The target was a bacterial acyl carrier protein.

Target sequence: MSDVWERLKTVMMEEFLEPDDLMIVTETTKLAEISNWDSMAAVNLQILIHETFCVELPLDLLRDEATFSDLIGFISFPETIADAMRKVNIRN

Starting nanobody, numbered sequentially along the chain: QVQLQESGGGLVQAGGSLRLSCAASGNVSSISRFGWYRQAPGKEREFVAGIVGGRTFYADSVKGRFTISRDNAKNTVYLQMNSLKPEDTAVYYCAALLGYDNDPYWGQGTQVTVSS

Predicted starting complex, target first:
């Protein structure tokens, strides 16, 4: 298991996830499957990731269908954020 | 301390294939993820491919052509490069990251040159 995932889980347990989410959350869990997921939760998660990993993850990439595996990739290899944002901008 | 040694670079014609290897030694049990990066003359180093916990990640420019893989028994990561293009010409670097820090150990690099 990558230390990135373990660290992300640890900080989310402390500041973000309900206890019931923790028992069922895996790398393949979508953000929308988290209890009380909404636009404010996305902002809070963005802040948490920045404070923990020093990675600025645009809110467009913290959407309902994103998985924790997607987040692990962005955190582990932040260079991939630009590629992902290109796809988002095509939809504009 | 982790040491990385790349190998497998060389000169190849466009459309050809190469397989890069990166052998890790030292405190290898602490390595959480590997990446391949490349730097062409006069350009910044750019991400090519990464592997984290069995999951793989690729730059769009190489997706479908390059494959990263890991042999845990040998502490070695590979980059299979197919359908090579002249724009793939670069020095390719292996990176190993420990824990959740984004301060990698780097190899010395291996030159890949793709002729037209």
């Amino acid at each position: 298991m990558s230390d990135v995932w373990e660290r992300l889980k640890t900080v989310m347990m402390e500041e973000f996830l309900e206890p019931d989410d923790l028992m069922i959350v895996t790398e393949t869990t979508k953000l929308a499957e988290i209890s009380n997921w909404d636009s404010m939760a996305a902002v809070n998660l963005q802040i948490l990731i920045h404070e923990t990993f020093c990675v600025e993850l645009p809110l467009d990439l913290l959407r309902d269908e994103a998985t924790f595996s997607d987040l692990i990739g962005f955190i582990s290899f932040p260079e991939t954020i630009a590629d992902a944002m290109r796809k988002v901008n095509i939809r504009n | 301390q982790v040491q990385l040694q790349e190998s497998g670079g060389g000169l190849v014609q466009a459309g050809g294939s190469l397989r890069l290897s990166c052998a890790a030694s030292g405190n290898v049990s602490s390595i959480s993820r590997f990446g391949w990066y490349r730097q062409a003359p006069g350009k910044e180093r750019e991400f090519v491919a990464g592997i984290v916990g069995g999951r793989t990640f690729y730059a769009d420019s190489v997706k479908g052509r390059f494959t990263i893989s890991r042999d845990n028994a040998k502490n070695t990561v590979y980059l299979q490069m197919n359908s090579l293009k002249p724009e793939d010409t670069a020095v390719y670097y292996c990176a190993a990251l420990l824990g959740y820090d984004n301060d990698p150990y780097w190899g010395q690099g291996t030159q890949v040159t793709v002729s037209s």

All structures and binding effects described here were computed, and however plausible they seem, none was measured.

## Variant 1: G50A

The substitution G50A, in the nanobody's CDR2, was predicted to be damaging relative to the starting design. G50 had only grazed target F77, and with alanine in its place no reliable binding arrangement emerged. Even a methyl group may have been too much for the space available, although so faint a contact could not establish the cause. The starting design remained the running best.

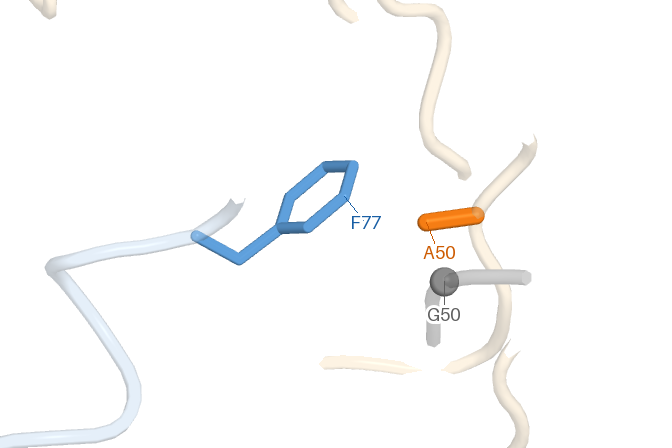
G50A beside target F77, with the old side chain in gray, the new one in orange and the target in blue. The close-ups each come from a single predicted structure, whose polar contacts are dashed; some don't hold up in repeat predictions, and the text doesn't count them.

## Variant 2: G53R

G53R, also in CDR2, ranked higher than the starting design. The glycine had made no consistent contact, whereas the arginine lay against target D3, W5 and E27 and formed salt bridges with D3 and E27. In CDR3, binder Y100 also gained packing and a backbone-to-backbone hydrogen bond with target S2. A long, positively charged side chain appeared well suited to this acidic patch, since it could reach the carboxylates while resting against the tryptophan. G53R was carried forward.

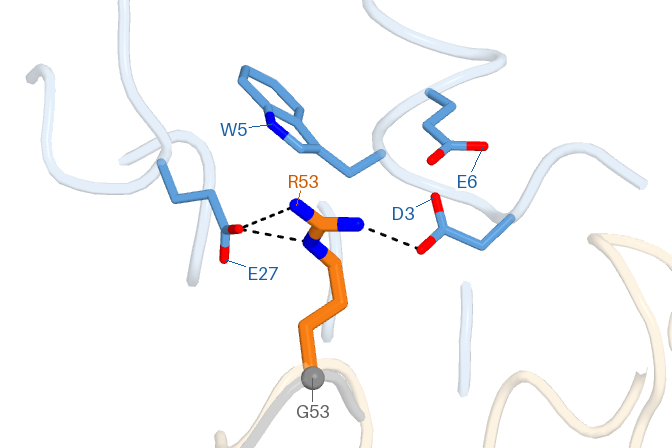
G53R with target D3, W5, E6 and E27.

## Variant 3: F57Y

The CDR2 substitution F57Y was predicted to be advantageous. The phenylalanine had rested on target G73 and F77; tyrosine preserved that packing and added a hydrogen bond to the backbone of target S69. Because glycine has no side chain, G73 offered a patch of helix that a flat ring could approach closely. The new hydroxyl probably helped by adding a polar anchor without disturbing this fit. The variant became the running best.

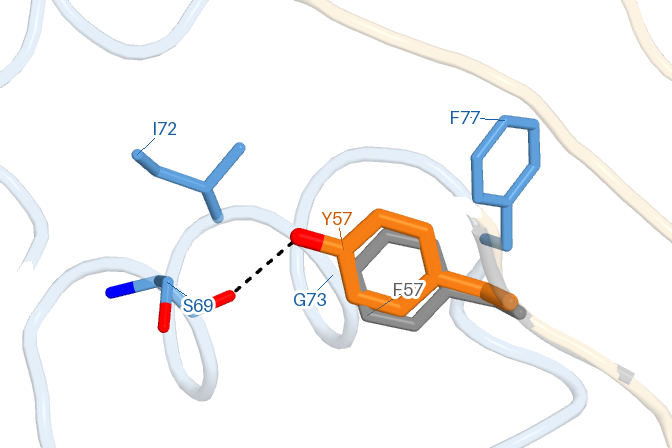
F57Y with target S69, I72, G73 and F77.

## Variant 4: Y57G

With Y57G at the same position, the design ranked far lower than the running best. Glycine removed both the ring that had covered target G73 and F77 and the hydroxyl that had bonded to S69, and the complex could no longer be modelled with confidence. The result suggested that this side chain was a main support of the interface, though added loop flexibility may also have contributed. Y57 was retained.

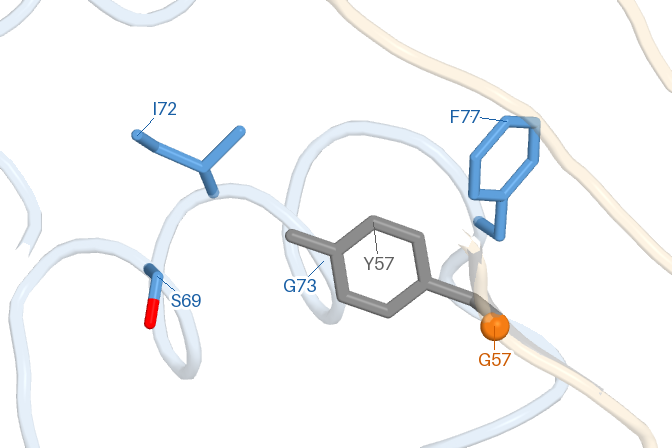
Y57G laid onto the earlier design's pose, with target S69, I72, G73 and F77.

## Variant 5: L98P

In CDR3, L98P was predicted to be severely damaging. Leucine and proline alike only brushed target M1, so the direct contact explained little. The losses lay elsewhere: binder Y100 gave up its backbone hydrogen bond with target S2, and binder R33 no longer packed against target F77. Proline restricts the backbone and lacks an amide hydrogen, so it may have reshaped the loop and displaced its neighbours. The substitution was discarded.

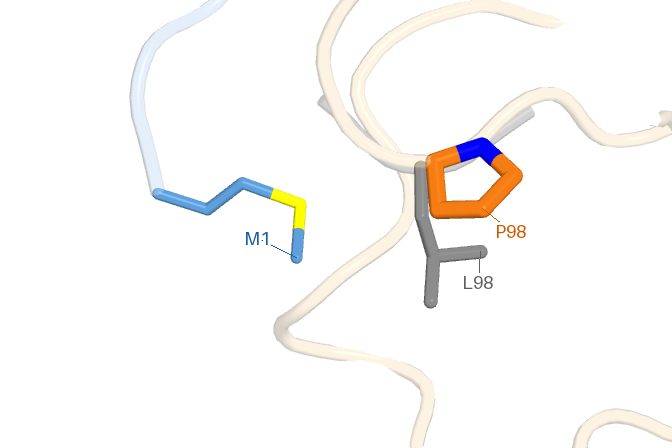
L98P beside target M1.

## Variant 6: G99Y

G99Y, at the next CDR3 position, ranked far below the running best. The glycine had lain in light contact with the target's N-terminal residues, M1 through V4, and the tyrosine variant yielded no dependable pose. A bulky ring probably could not be accommodated where the loop ran so close to the target, or the loop may have needed a backbone shape that favors glycine. G99 was kept.

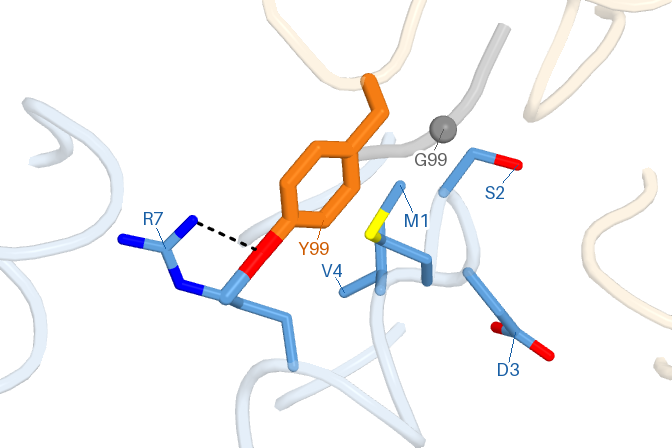
G99Y with target M1, S2, D3, V4 and R7.

## Variant 7: R53W

Substituting R53W in CDR2 was predicted to be strongly damaging. Tryptophan still packed against target D3 and formed a hydrogen bond to it, but the arginine's salt bridges with D3 and E27 disappeared, as did its packing on W5 and E27. Binder R33 also lost contact with target F77, and framework D60 lost a backbone hydrogen bond to target D83, along with their like-charge proximity.

New contacts, including a hydrogen bond from framework Y37 to target E79, did not compensate. The acidic patch thus seemed to reward positive charge and flexible reach more than bulk, and R53 stayed.

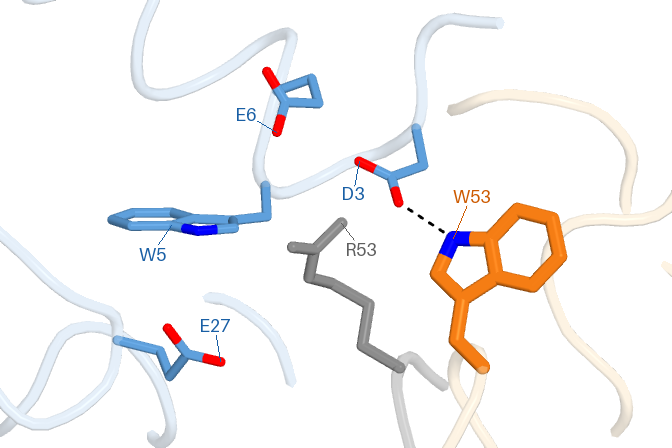
R53W with target D3, W5, E6 and E27.

## Variant 8: Y100M

The CDR3 variant Y100M ranked much lower than the running best. The tyrosine had packed against target S2, V4, R7 and F53 while its backbone bonded to that of S2. With methionine, no convincing complex was obtained. Methionine is hydrophobic and could in principle make the same backbone bond, so the broad, rigid ring may have been what held this part of the loop in place. Y100 was retained.

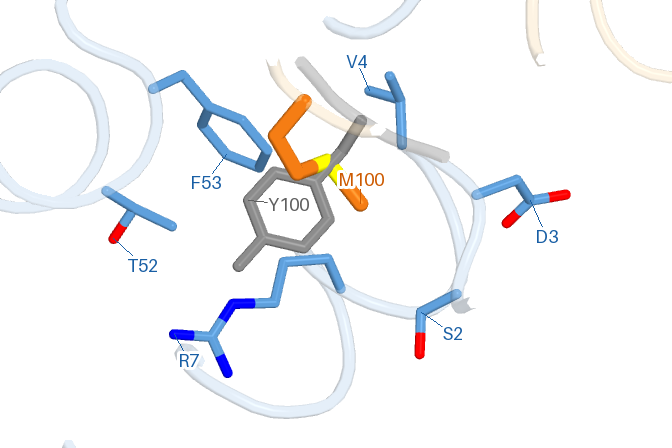
Y100M with target S2, D3, V4, R7, T52 and F53.

## Variant 9: R55I

R55I, in CDR2, was predicted to be tolerated, leaving the rank about the same. The arginine had formed a salt bridge with target E27 and packed on S69, while isoleucine simply packed against both. Binder R53 lost its packing on E27, and binder D60 its packing and hydrogen bond with target D83. Charge therefore appeared dispensable at position 55, perhaps because R53 already paired with E27 and nonpolar contact offset the loss. The running best was unchanged.

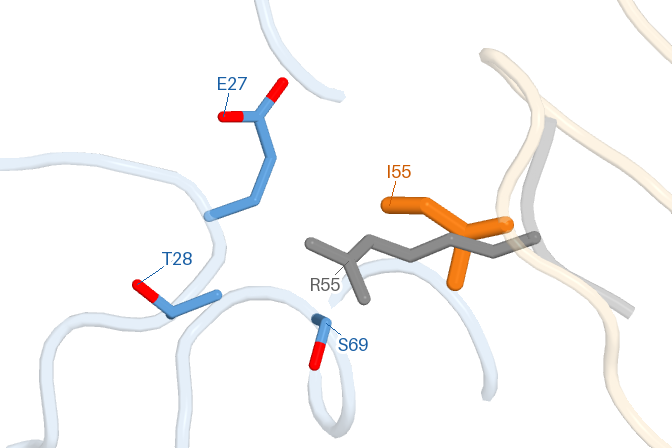
R55I with target E27, T28 and S69.

## Variant 10: F34L+R55F+L97F

The combination F34L+R55F+L97F, spanning CDR1, CDR2 and CDR3 respectively, ranked higher than the running best. F55 gave up the arginine's salt bridge but packed across target E27, T28 and S69, while binder R53 ceased to pack on E27. Position 34 only skimmed target F77 before and after, and F97 made a marginal contact with F77 where leucine had made no consistent one.

The wider surface covered by F55 was a plausible source of the gain, but no substitution was tested alone and none could be given the credit. All three were carried forward.

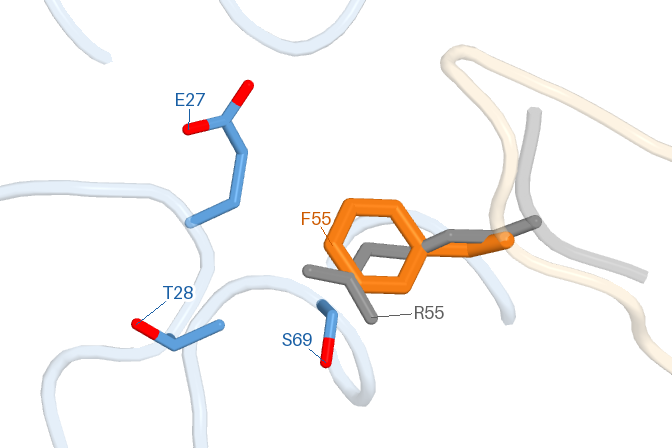
R55F with target E27, T28 and S69.

## Variant 11: Y57R

Y57R, in CDR2, was predicted to be damaging against the new running best. Arginine maintained the packing on target G73 and F77, but exchanged the tyrosine's contacts with S69 for a hydrogen bond to the backbone of target D70. Binder V52 gained packing on target S76 and F77, and binder N102 bonded to the backbone of target F53, while binder F55 lost T28. A long, flexible side chain could apparently cover part of this surface, but probably fitted it less well than a rigid ring. Y57 was kept.

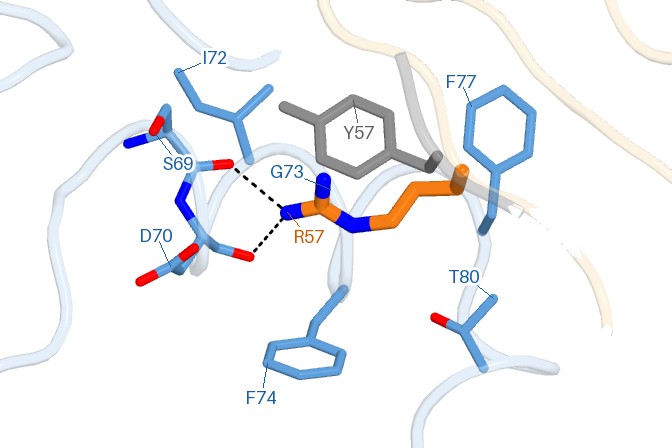
Y57R with target S69, D70, I72, G73, F74, F77 and T80.

## Variant 12: F97T

The CDR3 substitution F97T ranked about level with the running best. The phenylalanine's faint contact with target F77 vanished, while binder V52 gained packing on F77 and binder Y100 on target D3. That a small polar residue served about as well as a large aromatic one suggested that position 97 contributed little directly. The running best kept F97.

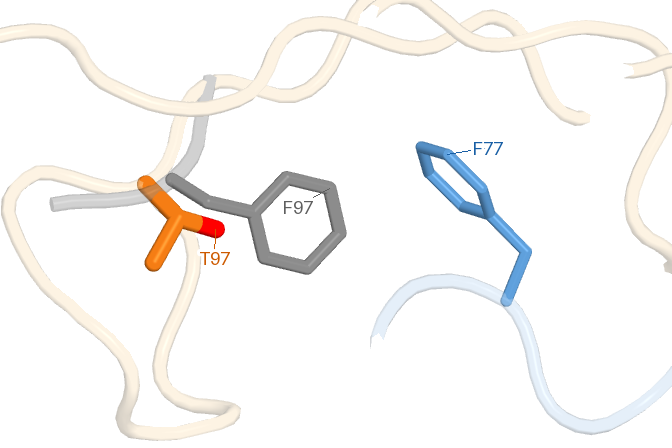
F97T beside target F77.

## Variant 13: R33Y+I51Y+Y100L

Together, R33Y+I51Y+Y100L ranked lower than the running best. In CDR1, Y33 still packed on target S76 and F77 and also reached V4, but lacked the arginine's hydrogen bond to the S76 backbone. In CDR3, L100 kept target V4 and F53 and added I75, but lost R7 and S2, including the backbone bond. CDR2 position 51 remained barely in contact with target F77, although neighbouring V52 gained packing there.

Trading hydrogen bonds for nonpolar contact may have caused the decline, but the individual effects could not be separated. None of the substitutions was adopted.

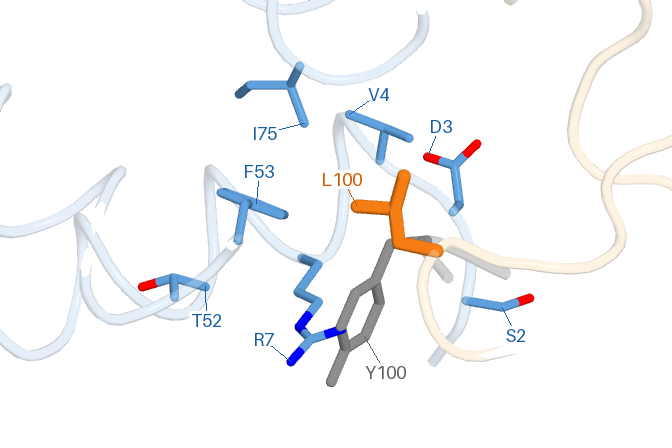
Y100L with target S2, D3, V4, R7, T52, F53 and I75.

## Variant 14: R33L

The single CDR1 substitution R33L was predicted to be highly damaging. Leucine preserved the packing on target S76 and F77, but its side chain could not donate a hydrogen bond to the S76 backbone. Binder R53 also lost its packing on target D3, and binder Y100 lost target V4 while gaining a hydrogen bond to R7. Target S76 lies at the end of a helix, where exposed backbone carbonyls suit a positively charged donor, which may explain why packing alone fell short. R33 was retained.

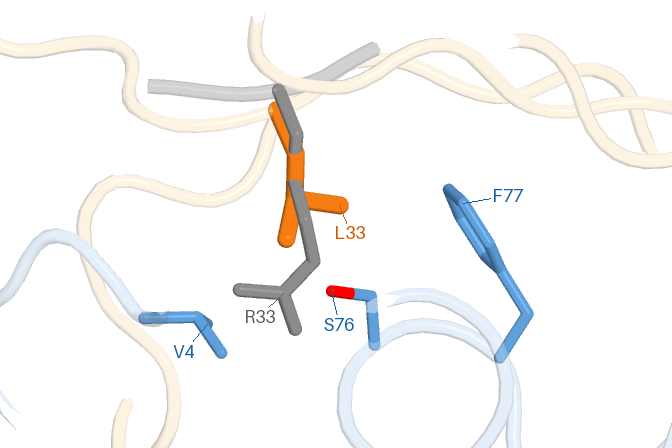
R33L with target V4, S76 and F77.

## Variant 15: Y57N+G99T+Y100V

Y57N+G99T+Y100V ranked far lower, and no trustworthy pose was found. The substitutions removed the CDR2 ring from target G73 and F77 and the CDR3 ring from target V4, R7 and F53, while placing a branched side chain next to the target's N-terminus. Each position had already appeared sensitive on its own, so the outcome could not be assigned to any one of them. The running best stood.

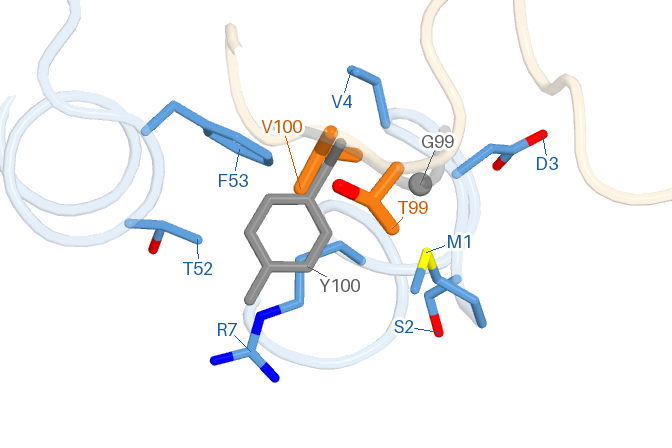
Y100V and G99T laid onto the earlier design's pose, with target M1, S2, D3, V4, R7, T52 and F53.

## Variant 16: L34V

In CDR1, L34V was predicted to be tolerated, with no appreciable change in rank. Valine, like leucine, made only glancing contact with target F77. The position seemed peripheral to the interface and able to accept either aliphatic side chain. L34 remained in the running best.

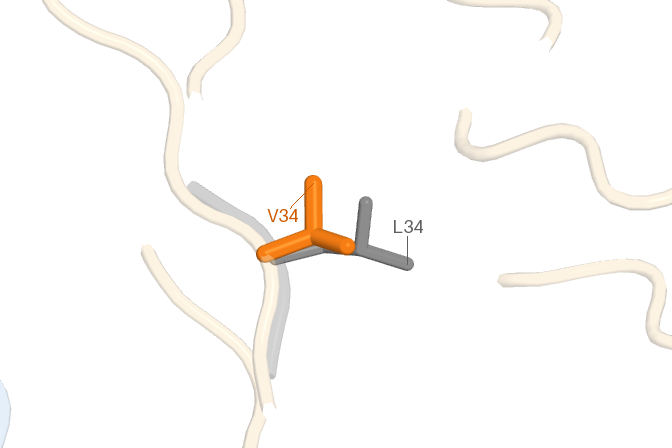
L34V, with no target residue close enough to be drawn.

## Variant 17: R33K+Y57L+Y100P

R33K+Y57L+Y100P, with a substitution in each CDR, was predicted to be very damaging. The binder could not be placed on the target with any confidence. Lysine kept the charge at position 33 but lacked the guanidinium group that had presumably bonded to target S76. Leucine could not reproduce the tyrosine's bond to target S69, and proline removed both the ring at position 100 and its backbone amide hydrogen. Any of these changes could have contributed, and none was kept.

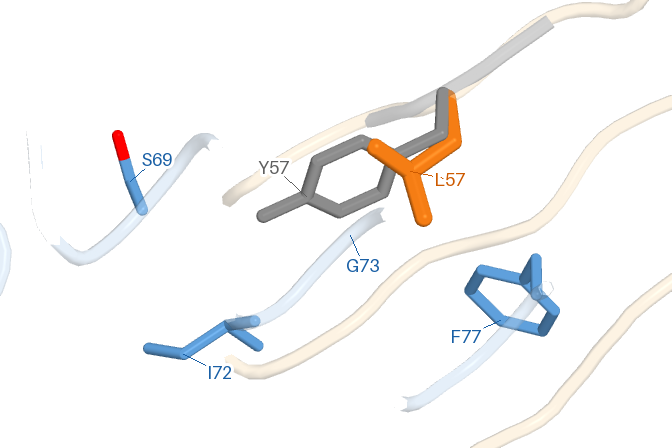
Y57L laid onto the earlier design's pose, with target S69, I72, G73 and F77.

## What the predictions favored

The best design overall was variant 10, which carried F34L+G53R+R55F+F57Y+L97F. It ranked far higher than the starting nanobody, and its interface was predicted with confidence.

Final sequence: QVQLQESGGGLVQAGGSLRLSCAASGNVSSISRLGWYRQAPGKEREFVAGIVRGFTYYADSVKGRFTISRDNAKNTVYLQMNSLKPEDTAVYYCAAFLGYDNDPYWGQGTQVTVSS

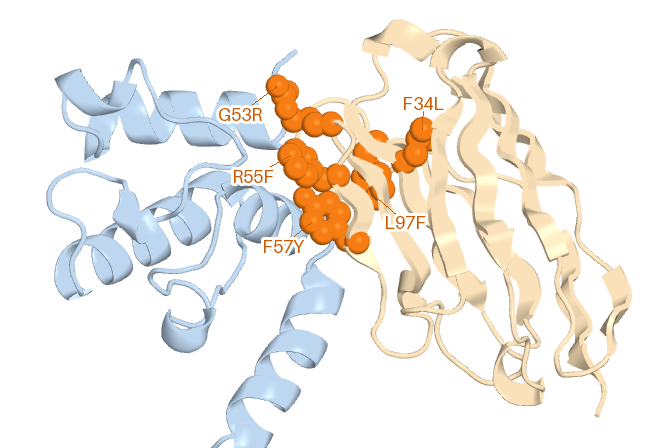
The whole final complex, with the target in pale blue, the binder in pale orange and the side chains that differ from the start as orange spheres.

The predictions favored an interface carried by binder positions 33, 53, 57 and 100. Arginine was preferred at 53, where it formed salt bridges with target D3, E6 and E27 in the final model, and at 33, where it packed on target F77 and bonded to the S76 backbone. Tyrosine was preferred at 57, covering target G73 and F77 while bonding to the S69 backbone, and at 100, lying against target V4, R7 and F53 with a backbone bond to S2. Each of these residues combined packing with a polar interaction.

Around them, position 55 accepted either arginine or a hydrophobic side chain, and positions 34 and 97 allowed some latitude. The changes to avoid, on the computed evidence, were enlarging G50 or G99, introducing proline at 98, replacing either key arginine with a hydrophobic residue, and removing the aromatic ring at 57 or 100.